# Minibinder mutations against an Azospirillum DUF5615 domain-containing protein

The target was a DUF5615 domain-containing protein from Azospirillum.

Target sequence: MFFLLDENVAKCCAEPTPVYTAQRSIHVEGLGPQAPDLDIFRFVLAAGCILVTKDGDDFESIMREWGEPVPMVVFPGATRAAEQRSLLLRAAAIIEDEVRQAPVRQFTFDGDGTLVSYDF

Starting binder sequence: NEDVDEFERLVDEFERRVKEAIAQGSVDLKDVRRGFAEANQAYVRAWRSADSEEDRERVERLMQRLISIVLAAMRQ

A model of the two together, with the target as the first chain:
Amino acid sequence: MFFLLDENVAKCCAEPTPVYTAQRSIHVEGLGPQAPDLDIFRFVLAAGCILVTKDGDDFESIMREWGEPVPMVVFPGATRAAEQRSLLLRAAAIIEDEVRQAPVRQFTFDGDGTLVSYDF
Amino acid sequence: NEDVDEFERLVDEFERRVKEAIAQGSVDLKDVRRGFAEANQAYVRAWRSADSEEDRERVERLMQRLISIVLAAMRQ
Repeated sequence: MFFLLDENVAKCCAEPTPVYTAQRSIHVEGLGPQAPDLDIFRFVLAAGCILVTKDGDDFESIMREWGEPVPMVVFPGATRAAEQRSLLLRAAAIIEDEVRQAPVRQFTFDGDGTLVSYDF
Repeated sequence: NEDVDEFERLVDEFERRVKEAIAQGSVDLKDVRRGFAEANQAYVRAWRSADSEEDRERVERLMQRLISIVLAAMRQ
């Protein structure tokens, strides 16, 4: 399972794990630190990977306009960098299983750090 | 390193298939997604197995190639 990390996601989330791999959008040649959100979205759509961001509303607007959503994990804005990697690690198996069953599922975390899934 | 060699083989196969599809105007995103997922599974094993600086650099270059192939398919 592969995550594409938006610029506002903690860089420690990009370190490979046994359960997921990730890449920061700023480290992808052709996306870079100034890539439009649309280009980030189009990469996620083409790769069939999962988008991770703190700006869920921006990408939801793109998905509605494009007419084809992608799976997305949204960190609440208050989520600290140290917590983001731990949250992804704990949720990764559940996220993989849910995306396999319903590939456009959306995800966030509640105030207790519990994974919450919803439909786009 | 066997795992790095396997990762390279899968990236080479994926590149060949995507380039052929682009040349024929027949890119199918389902095929792109399947090839990316397969290669990414091999990336995990290669990344963990890389013991030398040379192998780590090779794995990094292969991952960048894998991503560039997806970008090419995205742009048609």

All structures and binding outcomes here were predicted by computation, and none was measured.

## Helix 2 and the outer edge of helix 3

The first mutant changed binder Leu29 to Tyr and Asn40 to His, both in helix 2. It was a keeper, predicted to bind better than the start, and became the current lead. Leu29 had touched only target Ala46, whereas Tyr also reached Leu45. His40 kept Asn's hydrogen bond to target Thr21 and contact with Phe2, and added packing against Met1 and Thr21. Both rings plausibly covered more surface, though neither was tested alone.

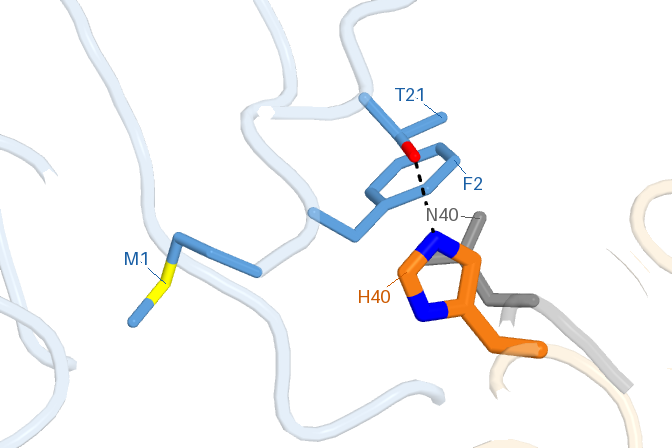
Binder Asn40 to His beside target Met1, Phe2 and Thr21, with the old side chain gray, the new one orange and target residues blue. In every panel, a dashed line is a polar contact in that particular model; a bond that most other predictions lack is treated as absent in the text.

Swapped into the current lead, Tyr29 to Phe, Glu60 to Pro and Gln64 to Glu impaired predicted binding and were dropped. Phe29 no longer reached target Leu45, and Glu64 lost Gln's faint contact with Gln23 and His27. Binder Arg33 also lost its salt bridge to target Glu68. Position 60 had no steady target contact, but a proline there may have strained helix 3.

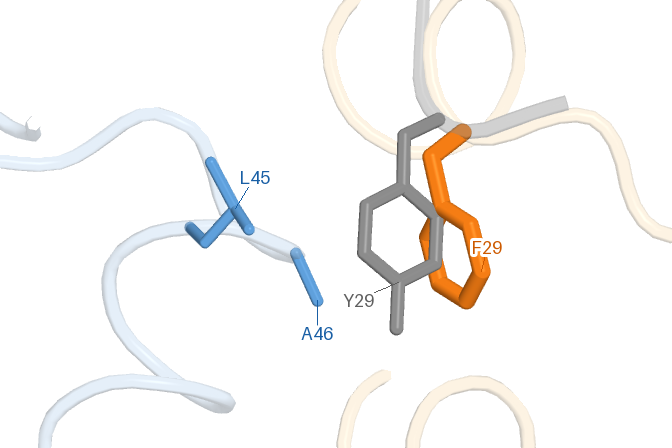
Binder Tyr29 to Phe near target Leu45 and Ala46.

## The middle of the two helices

Asp28 to Arg with Ile67 to Leu was a predicted upgrade to binding, and this mutant became the current lead. In helix 3, Leu67 kept Ile's contacts with target Gln23, Val28 and Phe43 and also reached Phe2. Leucine branches farther from the backbone, which may suit this largely hydrophobic patch. Loop residue 28 made no steady contact before or after, although its charge reversal could have contributed.

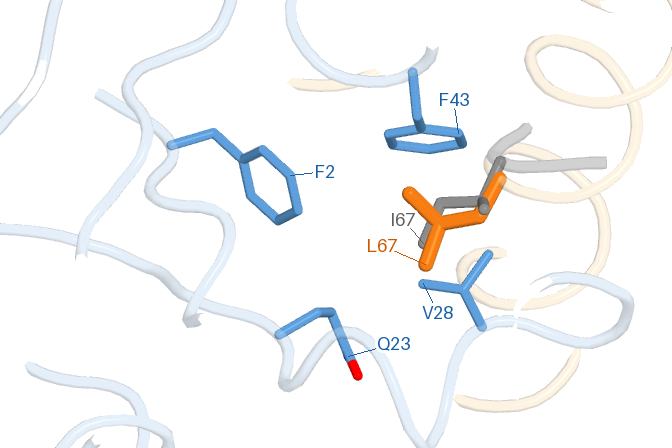
Binder Ile67 to Leu among target Phe2, Gln23, Val28 and Phe43.

The mutant carrying Gln41 to Ala and Glu53 to Asp brought no real gain or loss in predicted binding, so the current lead stayed. These positions, in helices 2 and 3 respectively, had no steady contact with the target in either form, which probably explains the indifference.

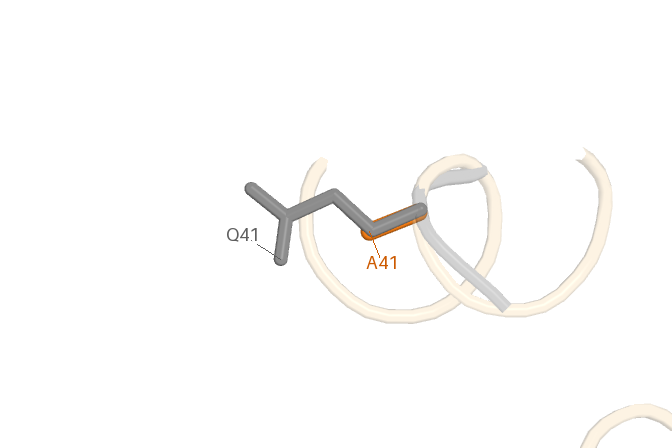
Binder Gln41 to Ala, with no target residue close enough to draw.

## The two ends of the binding face

Introducing Met63 to Val and Arg75 to Tyr, both in helix 3, weakened modelled binding, and the pair was set aside. Met63 had rested against target Phe2, which the shorter Val did not reach. Tyr75 traded Arg's hydrogen bond to the backbone of target Gly30 for a hydrogen bond and packing with Asp39. The new contacts may not have made up for the lost ones.

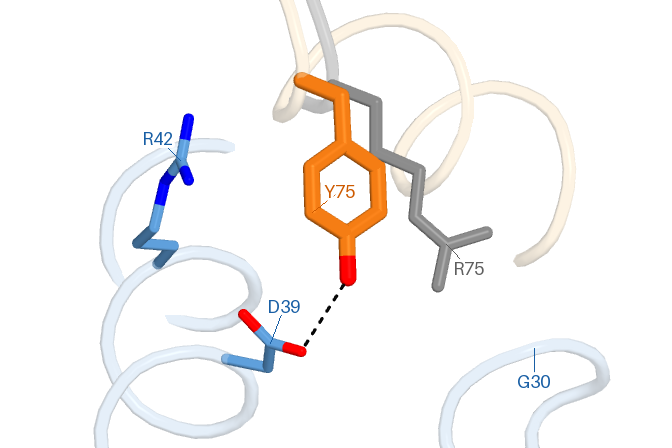
Binder Arg75 to Tyr near target Gly30, Asp39 and Arg42.

Trp47 to Phe, Met63 to Ile and Arg75 to Phe together amounted to a predicted downgrade and were not kept. In helix 2, Phe47 still lay against target Pro16, though with a smaller ring. Phe75 gave up the Gly30 hydrogen bond and only grazed target Arg42. Ile63, like Val, lost Phe2, suggesting that this contact needs methionine's long, flexible reach.

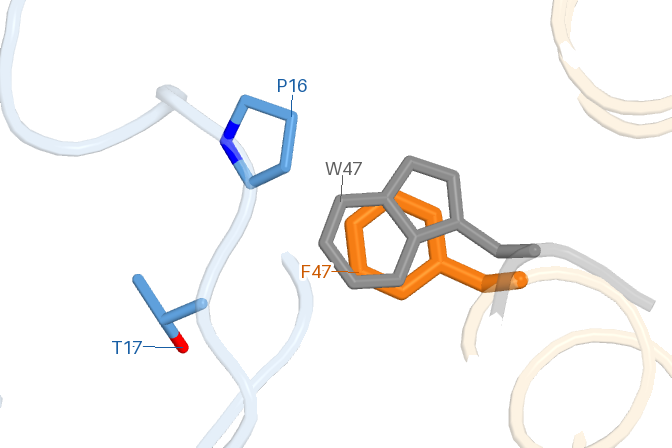
Binder Trp47 to Phe beside target Pro16 and Thr17.

## Contacts around target Phe2 and Ala47

The Arg33 to Trp and Phe36 to Tyr mutant was a clear drop, predicted to bind far worse. No reliable complex emerged, so only the old contacts offer clues. Binder Arg33 had hydrogen-bonded to the backbone of target Leu45, touched Gly48 and formed a salt bridge with Glu68, a combination Trp cannot reproduce. Phe36 had sat against target Phe2 and Ala47, where an added hydroxyl might have lacked room or a partner.

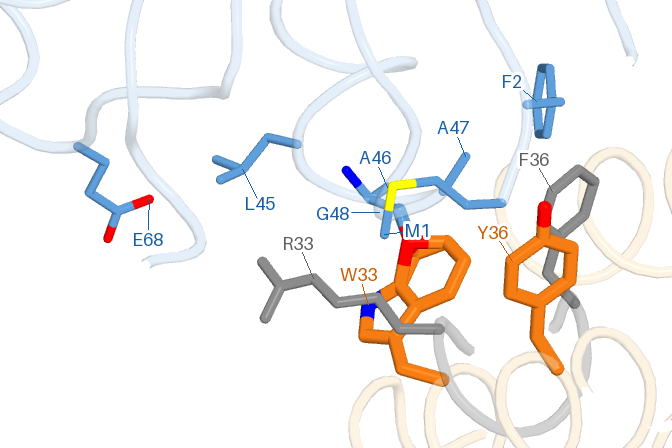
Binder Arg33 to Trp and Phe36 to Tyr, with target residues including Phe2, Leu45, Ala47, Gly48 and Glu68.

Placed in the current lead, Tyr29 to Trp, His40 to Asn and Leu67 to Ile sharply impaired predicted binding and were discarded. Trp29 held target Ala46 but missed Leu45, so a larger ring was no substitute for Tyr's reach. The other mutations restored starting residues, with Asn40 losing target Met1 and Ile67 losing Phe2. This supported the earlier gains without showing which mattered most.

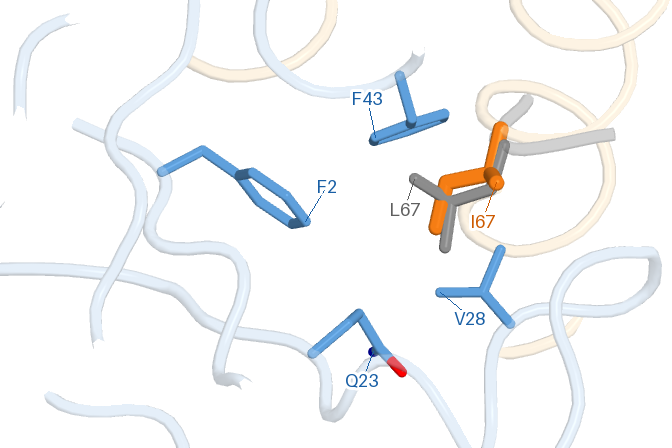
Binder Leu67 to Ile among target Phe2, Gln23, Val28 and Phe43.

## Helix 3 against target Phe43

Leu67 to Ser with Met74 to Leu was a severe downgrade in predicted binding and went no further. The binder could not be placed with confidence. Small, polar Ser presumably left a gap where Leu67 had covered target Phe2, Val28 and Phe43. Met74 had packed against target Arg42, Phe43 and Ala46, and Leu's different shape may have added to the loss.

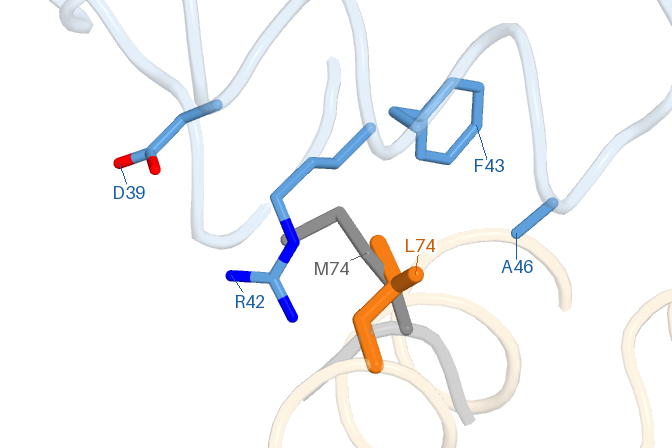
Binder Met74 to Leu near target Asp39, Arg42, Phe43 and Ala46.

The mutant with Val70 to Asn, Met74 to Asp and Arg75 to Asn was dropped, as it was expected to bind far worse. Its position on the target was uncertain. Binder Val70 had packed against target Phe43, Ala46 and Ala47, with Met74 a turn away. Burying an amide and a carboxylate there would probably cost their hydration with little in return. Asn75 was also likely too short for Arg's bond to target Gly30.

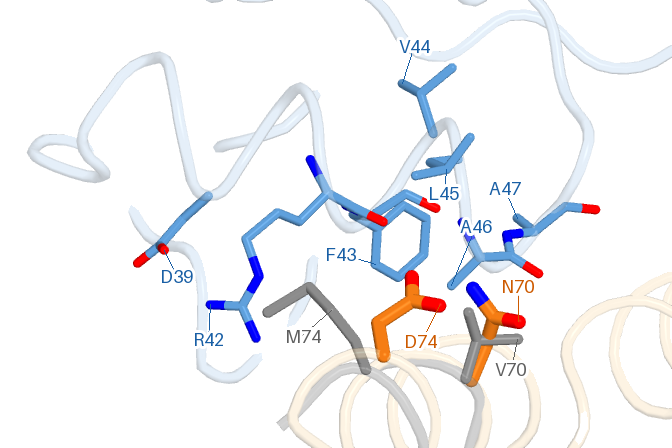
Binder Met74 to Asp and Val70 to Asn, overlaid on the current lead's pose near target Arg42, Phe43, Ala46 and Ala47.

Combining Phe36 to Leu with Met74 to Asp greatly weakened modelled binding, leaving the current lead in place. Again there was no trustworthy pose. Leu36 offered less surface to target Phe2 and Ala47, while Asp74 replaced a hydrophobic contact with a charge. Target Arg42 might seem a natural partner for Asp, but neighbouring Asp39 and the ring of Phe43 could have outweighed that attraction.

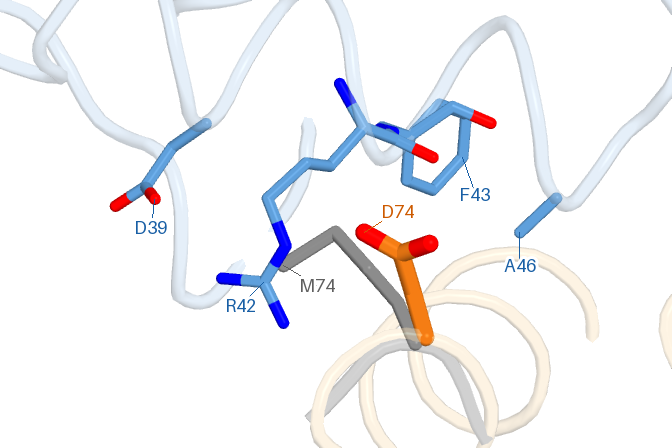
Binder Met74 to Asp, overlaid on the current lead's pose beside target Asp39, Arg42, Phe43 and Ala46.

Leu71 to Val, Met74 to Ile and Arg75 to Lys made a predicted upgrade, and the mutant became the current lead. Val71 kept Leu's contacts with target Gly30, Leu31 and Phe43. Ile74 retained the backbone hydrogen bond to target Arg42 and packing on Arg42 and Phe43, but let go of Ala46. Lys75 lost the Gly30 hydrogen bond and only brushed the target.

In helix 2, binder Val32 now touched target Ala46. Binder Arg33 gained a backbone-to-backbone hydrogen bond with Ala46 and contact with Ala47, while losing its salt bridge. The more compact side chains may have let the binder settle differently, though no single mutation could be credited.

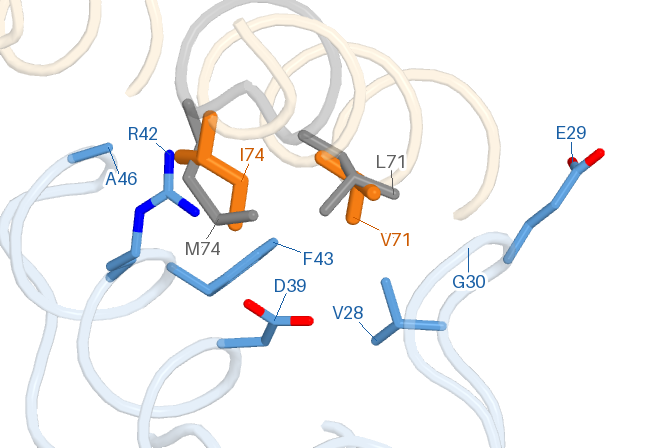
Binder Leu71 to Val and Met74 to Ile, with target residues including Gly30, Arg42, Phe43 and Ala46.

## Along the target helix from Asp39 to Ala47

The Arg33 to Tyr and Ile74 to Lys mutant was rejected, with far worse predicted binding and no dependable pose. Tyr may have failed to replace Arg33's hydrogen bond to the backbone of target Leu45. Lys74 would have put a positive charge next to target Arg42, where Ile had supplied hydrophobic packing. Either could have caused the loss.

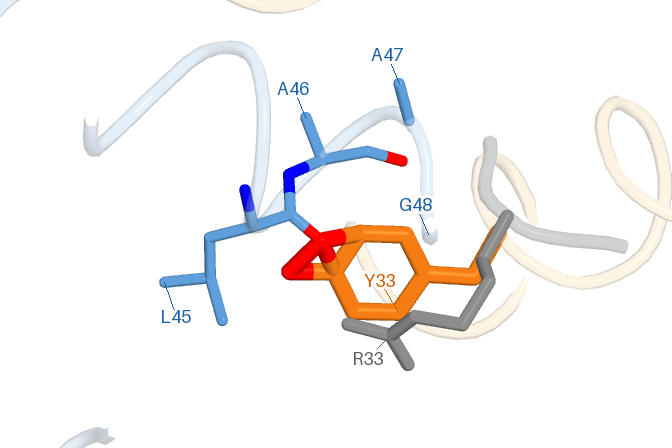
Binder Arg33 to Tyr beside target Leu45, Ala46, Ala47 and Gly48.

Swapping in Ile74 to Val and Lys75 to Phe left predicted binding about the same, and neither was carried forward. Val74 kept its interactions with target Arg42 but fell short of Phe43. Phe75 packed against target Leu31, Asp39 and Arg42, while binder Val71 lost Leu31. Gains and losses may have cancelled. This also suggested that Phe75 was not necessarily to blame in the earlier mutant containing it.

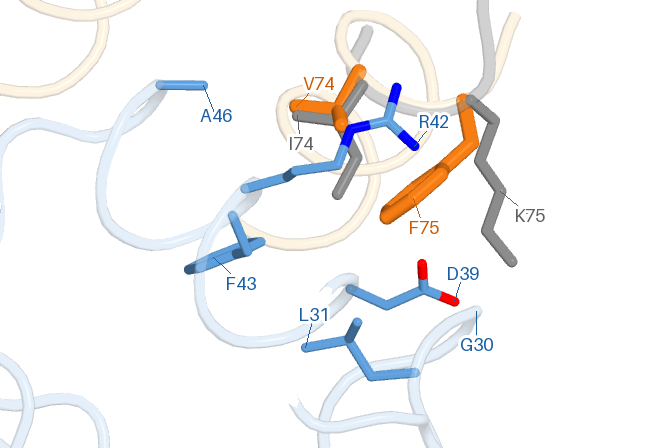
Binder Ile74 to Val and Lys75 to Phe near target Leu31, Asp39, Arg42 and Phe43.

## The target loop from Val28 to Leu31

Tyr29 to Trp, Phe36 to Trp and Val71 to Tyr added up to a steep predicted downgrade and were dropped. No convincing complex formed in the model. Every side chain grew, so crowding was a plausible cause, particularly where binder Val71 had met target Gly30, Leu31 and Phe43, and where Phe36 had met Phe2 and Ala47.

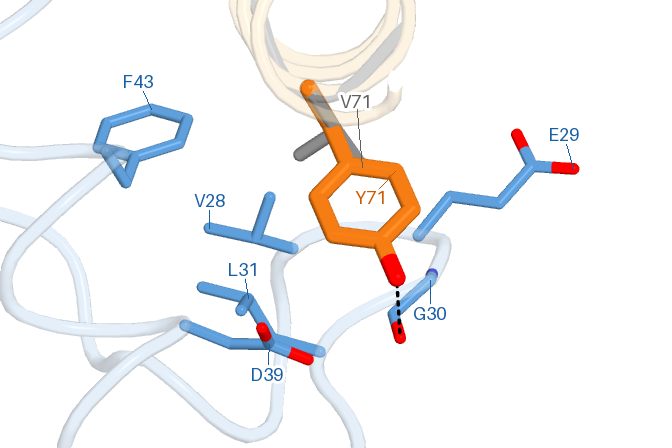
Binder Val71 to Tyr, with target residues including Val28, Gly30, Leu31 and Phe43.

The Leu67 to Phe and Lys75 to Leu mutant was predicted to bind worse and did not replace the current lead. Phe67 touched the same target residues as Leu, and Leu75 only skimmed Arg42. Binder Gln64 and Ser68 gained contacts around target His27 and Glu29, but binder Met63 lost Phe2, and Trp47 lost Thr17 and Pro18. The bulkier ring may have tilted the binder away from those residues.

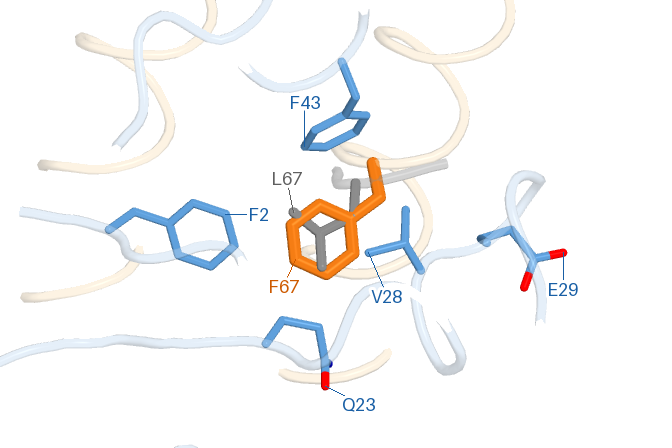
Binder Leu67 to Phe among target Phe2, Gln23, Val28, Glu29 and Phe43.

## What the target wants from a binder

The best design carried Asp28 to Arg, Leu29 to Tyr, Asn40 to His, Ile67 to Leu, Leu71 to Val, Met74 to Ile and Arg75 to Lys. It was predicted to bind far better than the start, with a confidently modelled interface.

Final binder sequence: NEDVDEFERLVDEFERRVKEAIAQGSVRYKDVRRGFAEAHQAYVRAWRSADSEEDRERVERLMQRLLSIVVAAIKQ

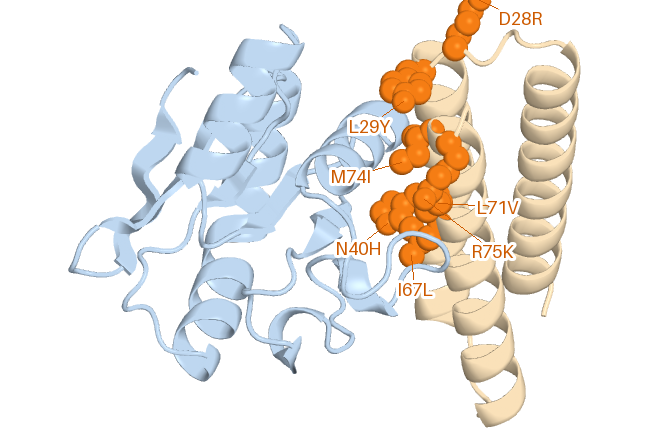
The final complex, with the target pale blue, the binder pale orange and side chains that differ from the start as orange spheres.

The predictions favored moderately sized hydrophobic side chains along binder helix 3. Leu67, Val70, Val71 and Ile74 surrounded target Phe43, while Met63 and Leu67 reached Phe2. In binder helix 2, they favored Tyr29 against target Leu45 and Ala46, Arg33 bonding to the target backbone, and Phe36 against Phe2 and Ala47. Binder His40 combined packing with a hydrogen bond to target Thr21, and Trp47 covered Pro16 to Pro18. Binder positions 41 and 53 looked tolerant, as did 75 to a degree.

Every mutant changed several residues, so the cautions are inferences. The predictions argued against polar or charged side chains at binder positions 67, 70 and 74, Val or Ile at 63, aromatic replacements for Arg33, and departures from Tyr29 or Phe36. They also disfavored bulky rings at 67 and 71, where a close hydrophobic fit appeared to matter more than size.